Side-chain changes in a nanobody against a MarR family regulator

The target was a MarR family transcriptional regulator from Actinomycetes.

Target sequence: MHPDIRTRRVYDPPEPSDGTRVLADRVWPRGLTKEAAALDVWCKEAAPSTELRRWYGHAPERRAEFARRYEAELAEPERRQALDRLRELAREGRLTLLTATKDLDLSHVGVLAEALRDGGTGGKPRSRR

Starting nanobody, numbered sequentially along its chain: DVQLVESGGGLVQAGGSLRLSCAASGFWVSDYAMYWGRQAPGKGREWVSGIRVGNGLFAYAKSVKGRFTISRDNAKNTLYLQMNNLKPEDTALYYCARLDIESIINRYWGQGTQVTVSS

Co-folded model of the target and the binder:
């Protein structure tokens, strides 16, 4: 069974077809109440570290290196239990990963979605040269 | 302690109806996103329907949309699933679950109630 994982902006209107709605940002979106955001879970453990986010700044030329560093963060033991729970939810039904980031193509949620699709338990081996 | 106790399952003919209940203790059902899931024999768990904090934010799996209705009664601290026009493929162990908006780790579910739909 392949997981059904979507990515959307948290500011876009909720849809019934979103399934389980998970915010994958560390900081709460400005201007939204929890009721209006319509989240099922706020999973800060899935977000990039503050240091990595600040370094990246969504600069397109840094996107490839960001993805590598973020994948390494997602493999850390302290994040494992949260990611395994997200994988369980994604196997049960649709999982929609939400972010406040304006440009989804530059956001971390694409990297996160792939990490969840790749995941059995036990972490993904790092790609190193 | 957080507890979820499902009831209302049973044997029903195809086309029939059942209402499932999920009695909660240790928390207020109005404060959390909650959902019904089901597990058919030999299959993985399947999300069926969810209700979020605040009224009117319901969601349904495509396979049950139009036939099932989720609701809650805050005074009784209970979540419901009204199941109409039941089909044999709806046969499963049905369970309710609570998600914690602040922590994915804190997912709780009950033991479930069996629904069997005969053809």
């Amino acid at each position: 069974m392949h997981p059904d994982i979507r990515t959307r902006r948290v500011y876009d209107p909720p849809e019934p077809s979103d399934g389980t709605r998970v915010l994958a940002d560390r900081v709460w979106p400005r201007g939204l109440t929890k009721e209006a955001a319509a989240l099922d879970v706020w999973c800060k453990e899935a977000a990039p570290s503050t240091e990595l986010r600040r370094w990246y700044g969504h600069a397109p030329e840094r996107r490839a290196e960001f993805a590598r560093r973020y994948e390494a963060e997602l493999a850390e033991p302290e994040r494992r239990q949260a990611l395994d729970r997200l994988r369980e939810l994604a196997r049960e039904g649709r999982l929609t990963l939400l972010t406040a980031t304006k440009d989804l193509d530059l956001s971390h949620v694409g990297v996160l979605a792939e990490a969840l699709r790749d995941g059995g338990t036990g972490g993904k081996p790092r790609s190193r040269r | 302690d957080v507890q979820l106790v499902e009831s209302g399952g049973g044997l029903v003919q195809a086309g029939g109806s059942l209402r499932l209940s999920c009695a909660a203790s240790g928390f207020w059902v109005s404060d959390y996103a909650m959902y019904w899931g089901r597990q058919a024999p030999g299959k993985g768990r399947e999300w069926v329907s969810g209700i979020r904090v605040g009224n009117g934010l319901f969601a349904y799996a495509k396979s049950v949309k139009g036939r099932f209705t989720i609701s809650r009664d805050n005074a009784k601290n209970t979540l419901y699933l009204q199941m109409n026009n039941l089909k044999p493929e709806d046969t499963a162990l049905y369970y309710c679950a609570r998600l914690d908006i602040e922590s994915i780790i804190n997912r709780y579910w009950g033991q479930g109630t069996q629904v069997t739909v005969s053809s």

Every structure and outcome described here was predicted by computation, and none was measured in an experiment.

The first candidate had tyrosine in place of Arg107 in the binder's CDR3, and was predicted to be a poorer binder than the starting design. The arginine had formed salt bridges with Glu88 and Glu92 on a target helix and rested against the neighboring Leu89. The variant could not be placed reliably on the target, but an uncharged tyrosine presumably gave up the attraction to those glutamates.

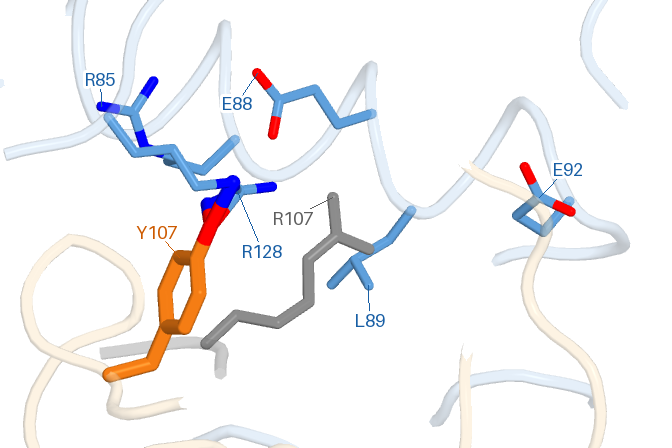
Tyrosine (orange) in place of binder Arg107 (gray), with target Arg85, Glu88, Leu89, Glu92 and Arg128 in blue. The close-ups each come from a single predicted structure, whose polar contacts are dashed; the discussion ignores those that don't recur across predictions.

Proline in place of Leu99, also in CDR3, strongly disfavored predicted binding. The leucine had lain against Asp40 and Val41 in a target loop. The proline's contacts were uncertain, though its short ring would be expected to reach less of that surface and might also have bent the base of CDR3.

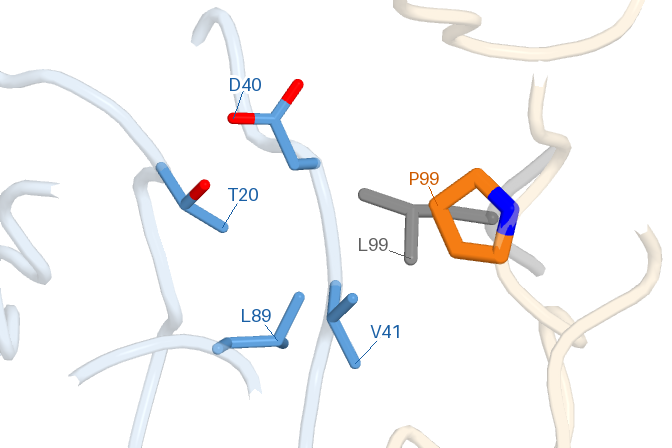
Proline in place of binder Leu99, overlaid on the earlier design's pose, with target Thr20, Asp40, Val41 and Leu89.

The candidate with glutamine in place of the binder's Arg107 showed reduced binding in the prediction, and no dependable structure of the complex emerged. Glutamine is fairly long and can donate hydrogen bonds, but it has no charge. The result suggested that polarity alone could not replace arginine's pairing with target Glu88 and Glu92.

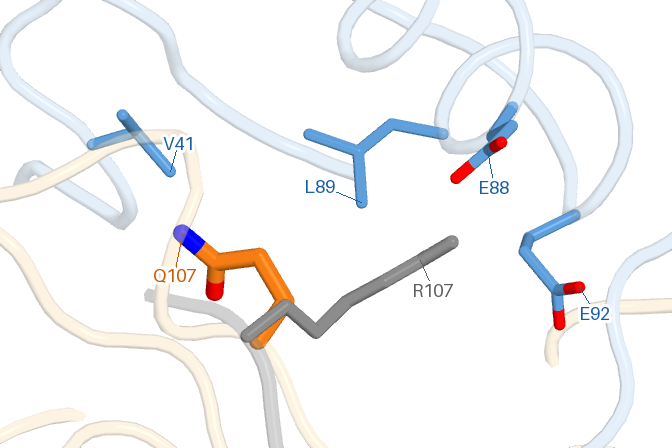
Glutamine in place of binder Arg107, with target Val41, Glu88, Leu89 and Glu92.

Serine in place of the binder's Arg107 was predicted to lower affinity sharply. The new arrangement was unresolved, but serine is both neutral and very short, so it probably lost the contact with target Leu89 along with the salt bridges.

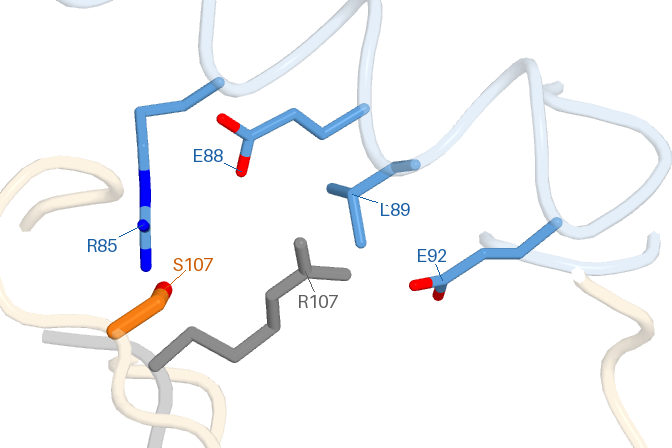
Serine in place of binder Arg107, with target Arg85, Glu88, Leu89 and Glu92.

With valine in place of Leu99, the nanobody was expected to be a much poorer binder than the running best, still the starting design. Valine kept the hydrophobic character, but it is shorter and branches next to the backbone. It may have fallen short of target Asp40 and Val41, although the modelled complex was too uncertain to show this.

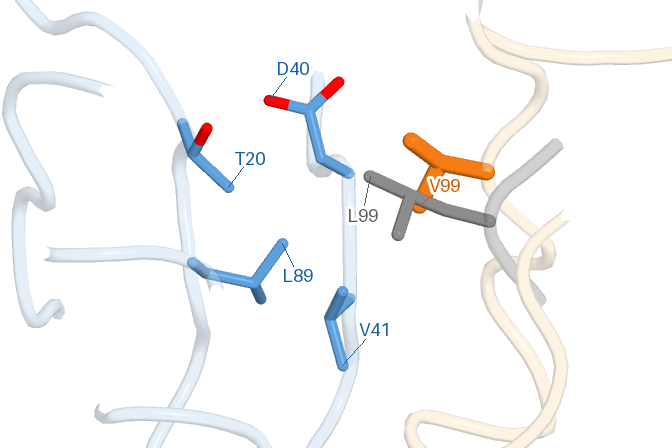
Valine in place of binder Leu99, with target Thr20, Asp40, Val41 and Leu89.

Against the running best, leucine in place of Ala59 in CDR2 was predicted to leave the nanobody a weaker binder. The alanine's methyl group had sat against Pro16 in a target loop. No trustworthy contacts were available for leucine. One reading is that the surfaces already met closely here and left little room for a larger group.

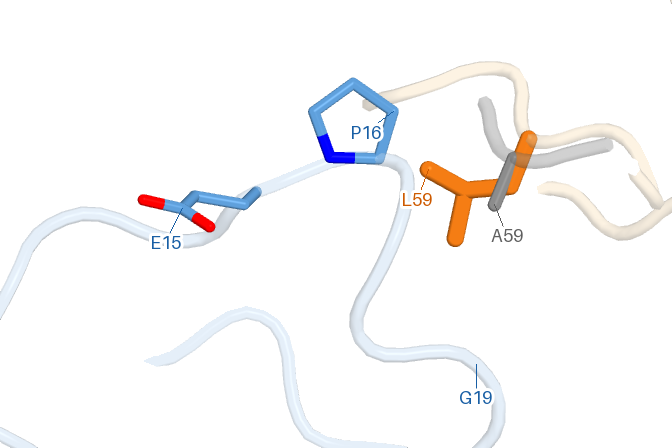
Leucine in place of binder Ala59, with target Glu15, Pro16 and Gly19.

Arginine in place of Gly54, in the binder's CDR2, disfavored computed binding. The glycine had only grazed Glu35 on a target helix. A positive side chain could in principle pair with that glutamate, but the variant had no settled position on the target. The loop may have depended on glycine's small size or backbone freedom.

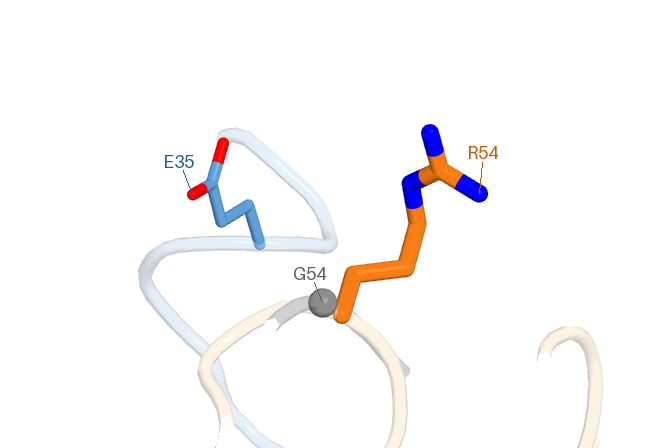
Arginine in place of binder Gly54, with target Glu35.

The candidate with lysine in place of the binder's Gly54 showed weaker predicted binding. As with arginine, its placement was doubtful and no pairing with target Glu35 could be established. Together these candidates suggested that a nearby opposite charge was not enough to pay for replacing this glycine with a long, flexible side chain.

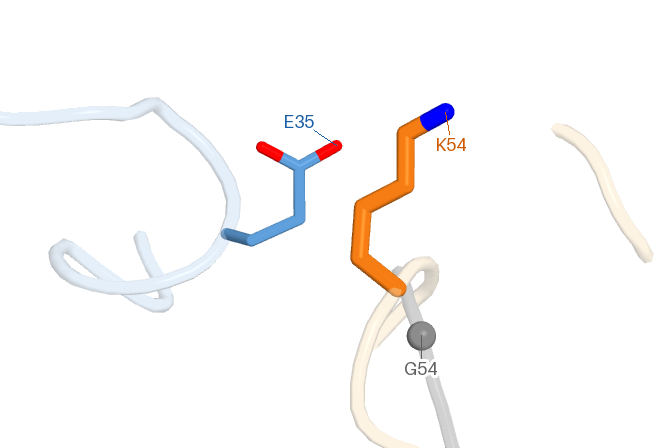
Lysine in place of binder Gly54, with target Glu35.

Lysine in place of the binder's Leu99 was computed to be strongly affinity-lowering. Its contacts could not be assigned. Although target Asp40 offered a possible charge partner, lysine probably covered Val41 less well than the branched leucine, and partly burying a charge is costly. Like proline and valine, it pointed to a need for leucine's particular nonpolar shape.

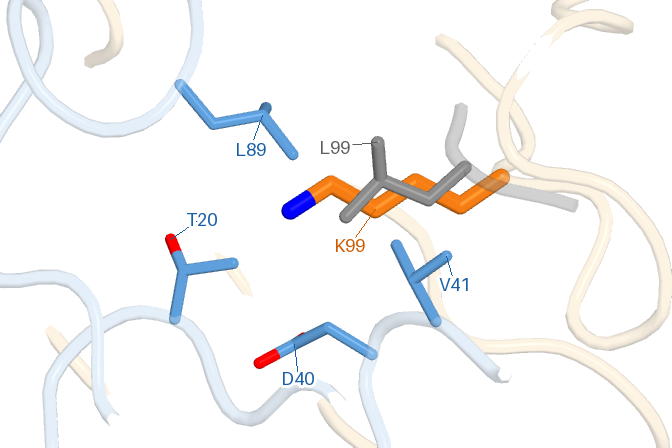
Lysine in place of binder Leu99, with target Thr20, Asp40, Val41 and Leu89.

With methionine in place of Arg52 in CDR2, the nanobody was expected to bind far less well than the running best. The arginine had formed a salt bridge with target Asp40 and hydrogen bonds to the backbone of Gly19 and Ala38. It had also packed against target Ala38, Asp40 and, despite their like charges, Arg21. The variant gave no reliable complex, and methionine's nonpolar chain presumably could not sustain this polar network.

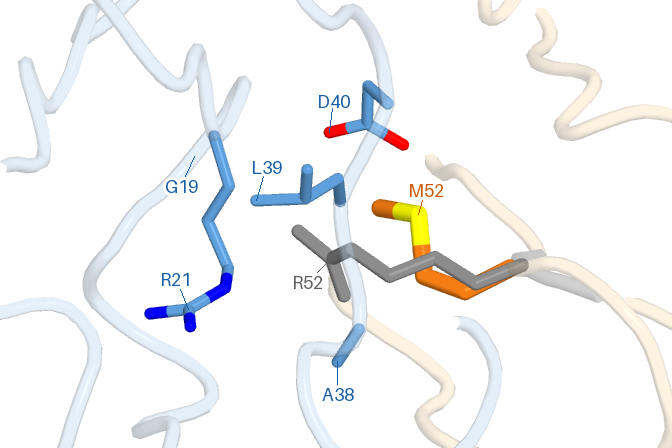
Methionine in place of binder Arg52, overlaid on the earlier design's pose, with target Gly19, Arg21, Ala38, Leu39 and Asp40.

Against the running best, tryptophan in place of Arg107 was predicted to leave the nanobody a much poorer binder. Where the ring would sit remained unclear. Small, medium and large neutral residues had now all fared worse than arginine, which implicated the lost charge opposite target Glu88 and Glu92. Tryptophan's bulk may have added a further penalty.

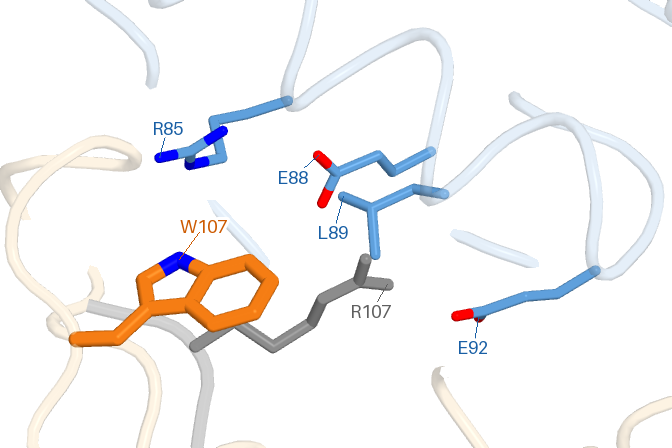
Tryptophan in place of binder Arg107, with target Arg85, Glu88, Leu89 and Glu92.

Tyrosine in place of Ile105, in the binder's CDR3, strongly favored predicted binding. The isoleucine had touched only Gln81 on the target helix. Tyrosine kept that contact, extended across Ala82 and Arg85, and made a hydrogen bond to the backbone of Ala82. Elsewhere, binder Trp47 gained contact with target Gly19. A broad ring with a polar tip appeared to suit this partly polar helix face, and the candidate became the running best.

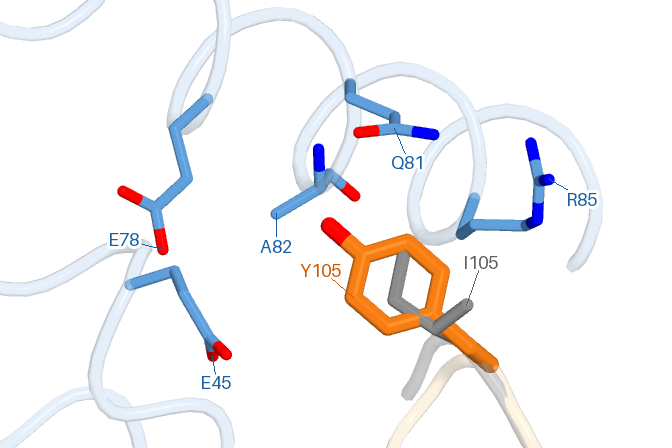
Tyrosine in place of binder Ile105, with target Glu45, Glu78, Gln81, Ala82 and Arg85.

The candidate with leucine in place of the adjacent Ile104 showed greatly reduced binding in the prediction. The isoleucine had nestled between Val41 and Cys43 of the target loop and Arg85 and Leu86 of the helix. Leucine has the same atoms but branches farther from the backbone. Its fit could not be determined, yet the size of the loss suggested a site sensitive to shape as well as hydrophobicity.

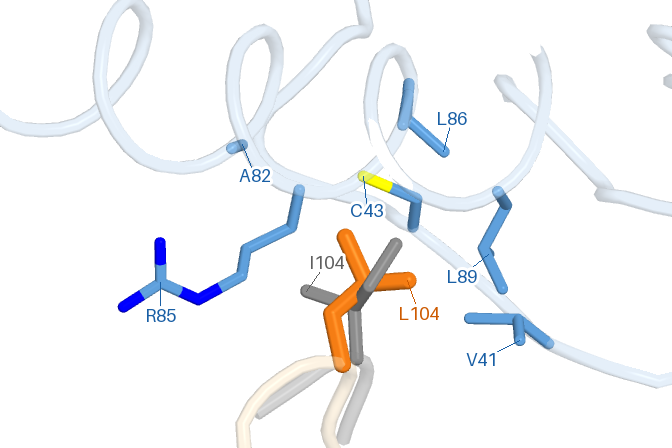
Leucine in place of binder Ile104, with target Val41, Cys43, Ala82, Arg85, Leu86 and Leu89.

Threonine in place of Phe58, in the binder's CDR2, was predicted to enhance affinity. Both residues merely brushed target Pro16, so the contacts did not explain the gain. Threonine is well suited to β-strands and may have helped the binder's own structure. The change was carried forward with Tyr105 in the running best.

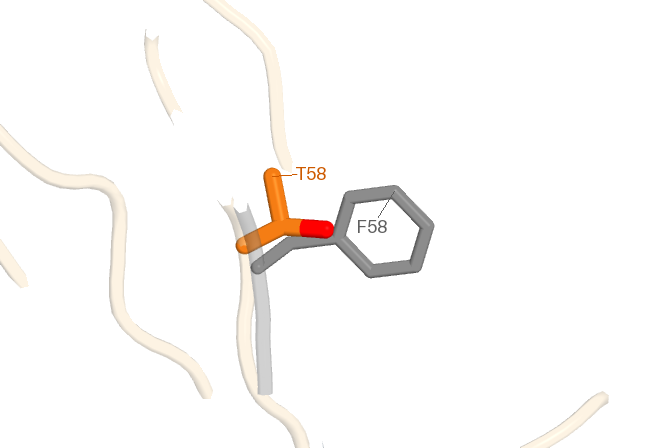
Threonine in place of binder Phe58, with no target residue near enough to be drawn.

With threonine in place of Trp28 in CDR1, the nanobody was expected to bind about as well as the running best. Neither residue had a lasting contact with the target, consistent with the large ring contributing little there. The salt bridge from binder Arg45 to target Glu92 disappeared without an evident net cost. The change was not kept.

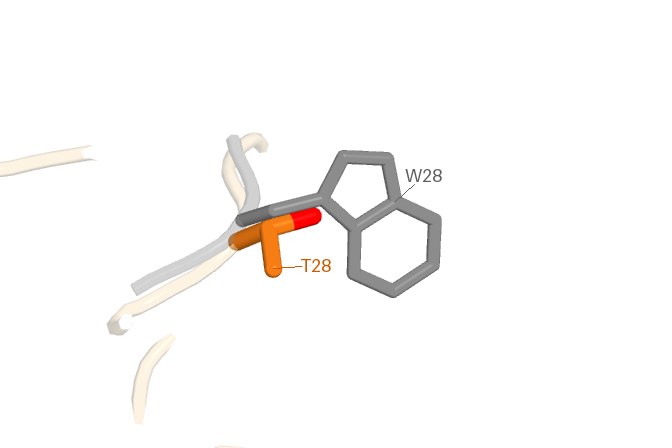
Threonine in place of binder Trp28, with no target residue close enough to appear.

Against the running best, tyrosine in place of Asn106 in CDR3 was predicted to leave the nanobody a poorer binder. Neither side chain engaged the target consistently, so the contacts offered no explanation. Because this position lay between the binder's Tyr105 and Arg107, an indirect effect on the loop's shape was possible.

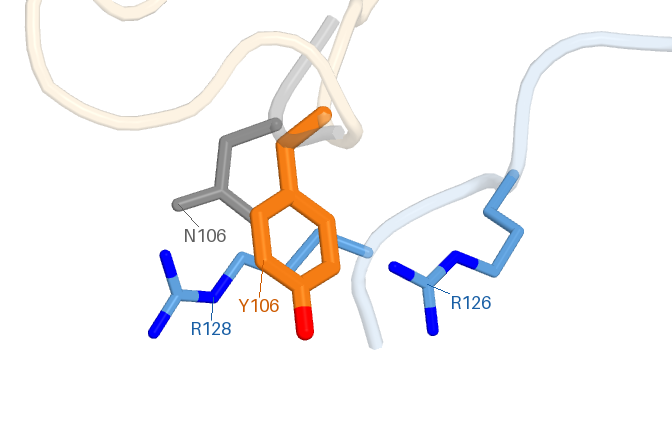
Tyrosine in place of binder Asn106, with target Arg126 and Arg128.

Asparagine in place of Arg52, in the binder's CDR2, disfavored modelled binding. It retained only the packing against target Ala38. The salt bridge to Asp40 and the hydrogen bonds to the backbone of Gly19 and Ala38 were gone. Methionine had offered length and asparagine offered polarity, but this site appeared to need arginine's combination of reach, charge and hydrogen-bond donors.

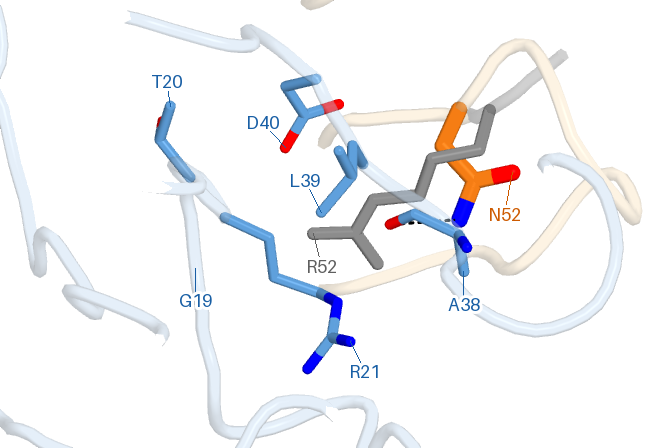
Asparagine in place of binder Arg52, with target Gly19, Thr20, Arg21, Ala38, Leu39 and Asp40.

The candidate with proline in place of Val53 in CDR2 showed improved predicted binding. Valine had made no persistent target contact, whereas proline lightly touched target Leu39. Binder Asn55 gained a hydrogen bond to target Glu35, while binder Arg52 and Leu99 lost their packing against target Asp40. Proline restricts the backbone, so it may have held CDR2 in a more suitable shape. This candidate became the running best.

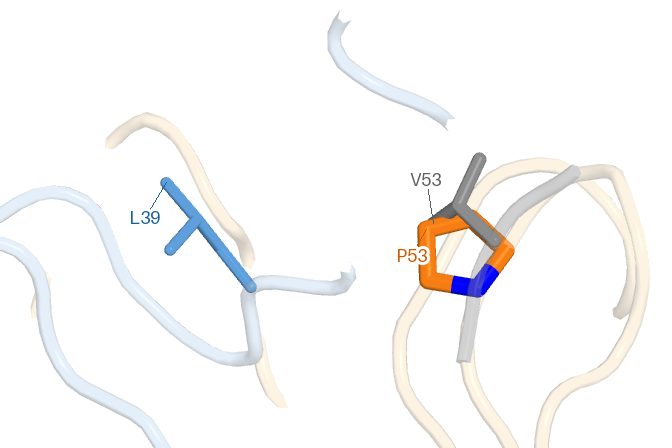
Proline in place of binder Val53, with target Leu39.

The best design overall carried tyrosine in place of Ile105, threonine in place of Phe58 and proline in place of Val53. It was predicted to bind far better than the starting nanobody, and its interface was modelled with confidence.

Final sequence: DVQLVESGGGLVQAGGSLRLSCAASGFWVSDYAMYWGRQAPGKGREWVSGIRPGNGLTAYAKSVKGRFTISRDNAKNTLYLQMNNLKPEDTALYYCARLDIESIYNRYWGQGTQVTVSS

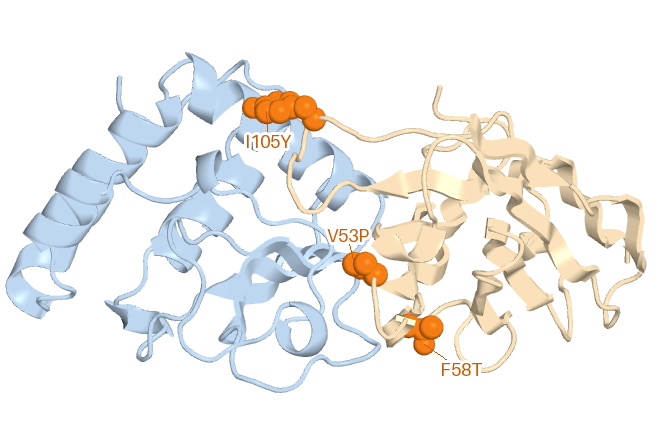
The whole final complex, with the target pale blue, the binder pale orange and its Pro53, Thr58 and Tyr105 side chains as orange spheres.

The predictions favored a binder whose CDR3 spanned the target's Leu39 to Trp42 loop and its Gln81 to Glu92 helix. Nonpolar Leu99, Ile101 and Ile104 gathered around target Val41, with Ile101 also bonding backbone to backbone with target Trp42. Along the helix, the preferred binder residues were tyrosine at 105 and a positively charged arginine at 107, facing target Glu88 and Glu92. Binder Tyr35, Arg45 and Trp47 also engaged Glu92, and binder Glu102 paired with target Lys34, though these positions and Ile101 were not varied.

In CDR2, the predictions favored Arg52 for reaching target Asp40 and the nearby backbone, small residues at 54 and 59, and proline at 53 and threonine at 58, which probably acted indirectly. They argued against removing the charge at binder positions 52 or 107, placing long basic side chains at 54, adding bulk at 59 or 106, and reshaping Leu99 or Ile104, even with a closely related hydrophobic residue.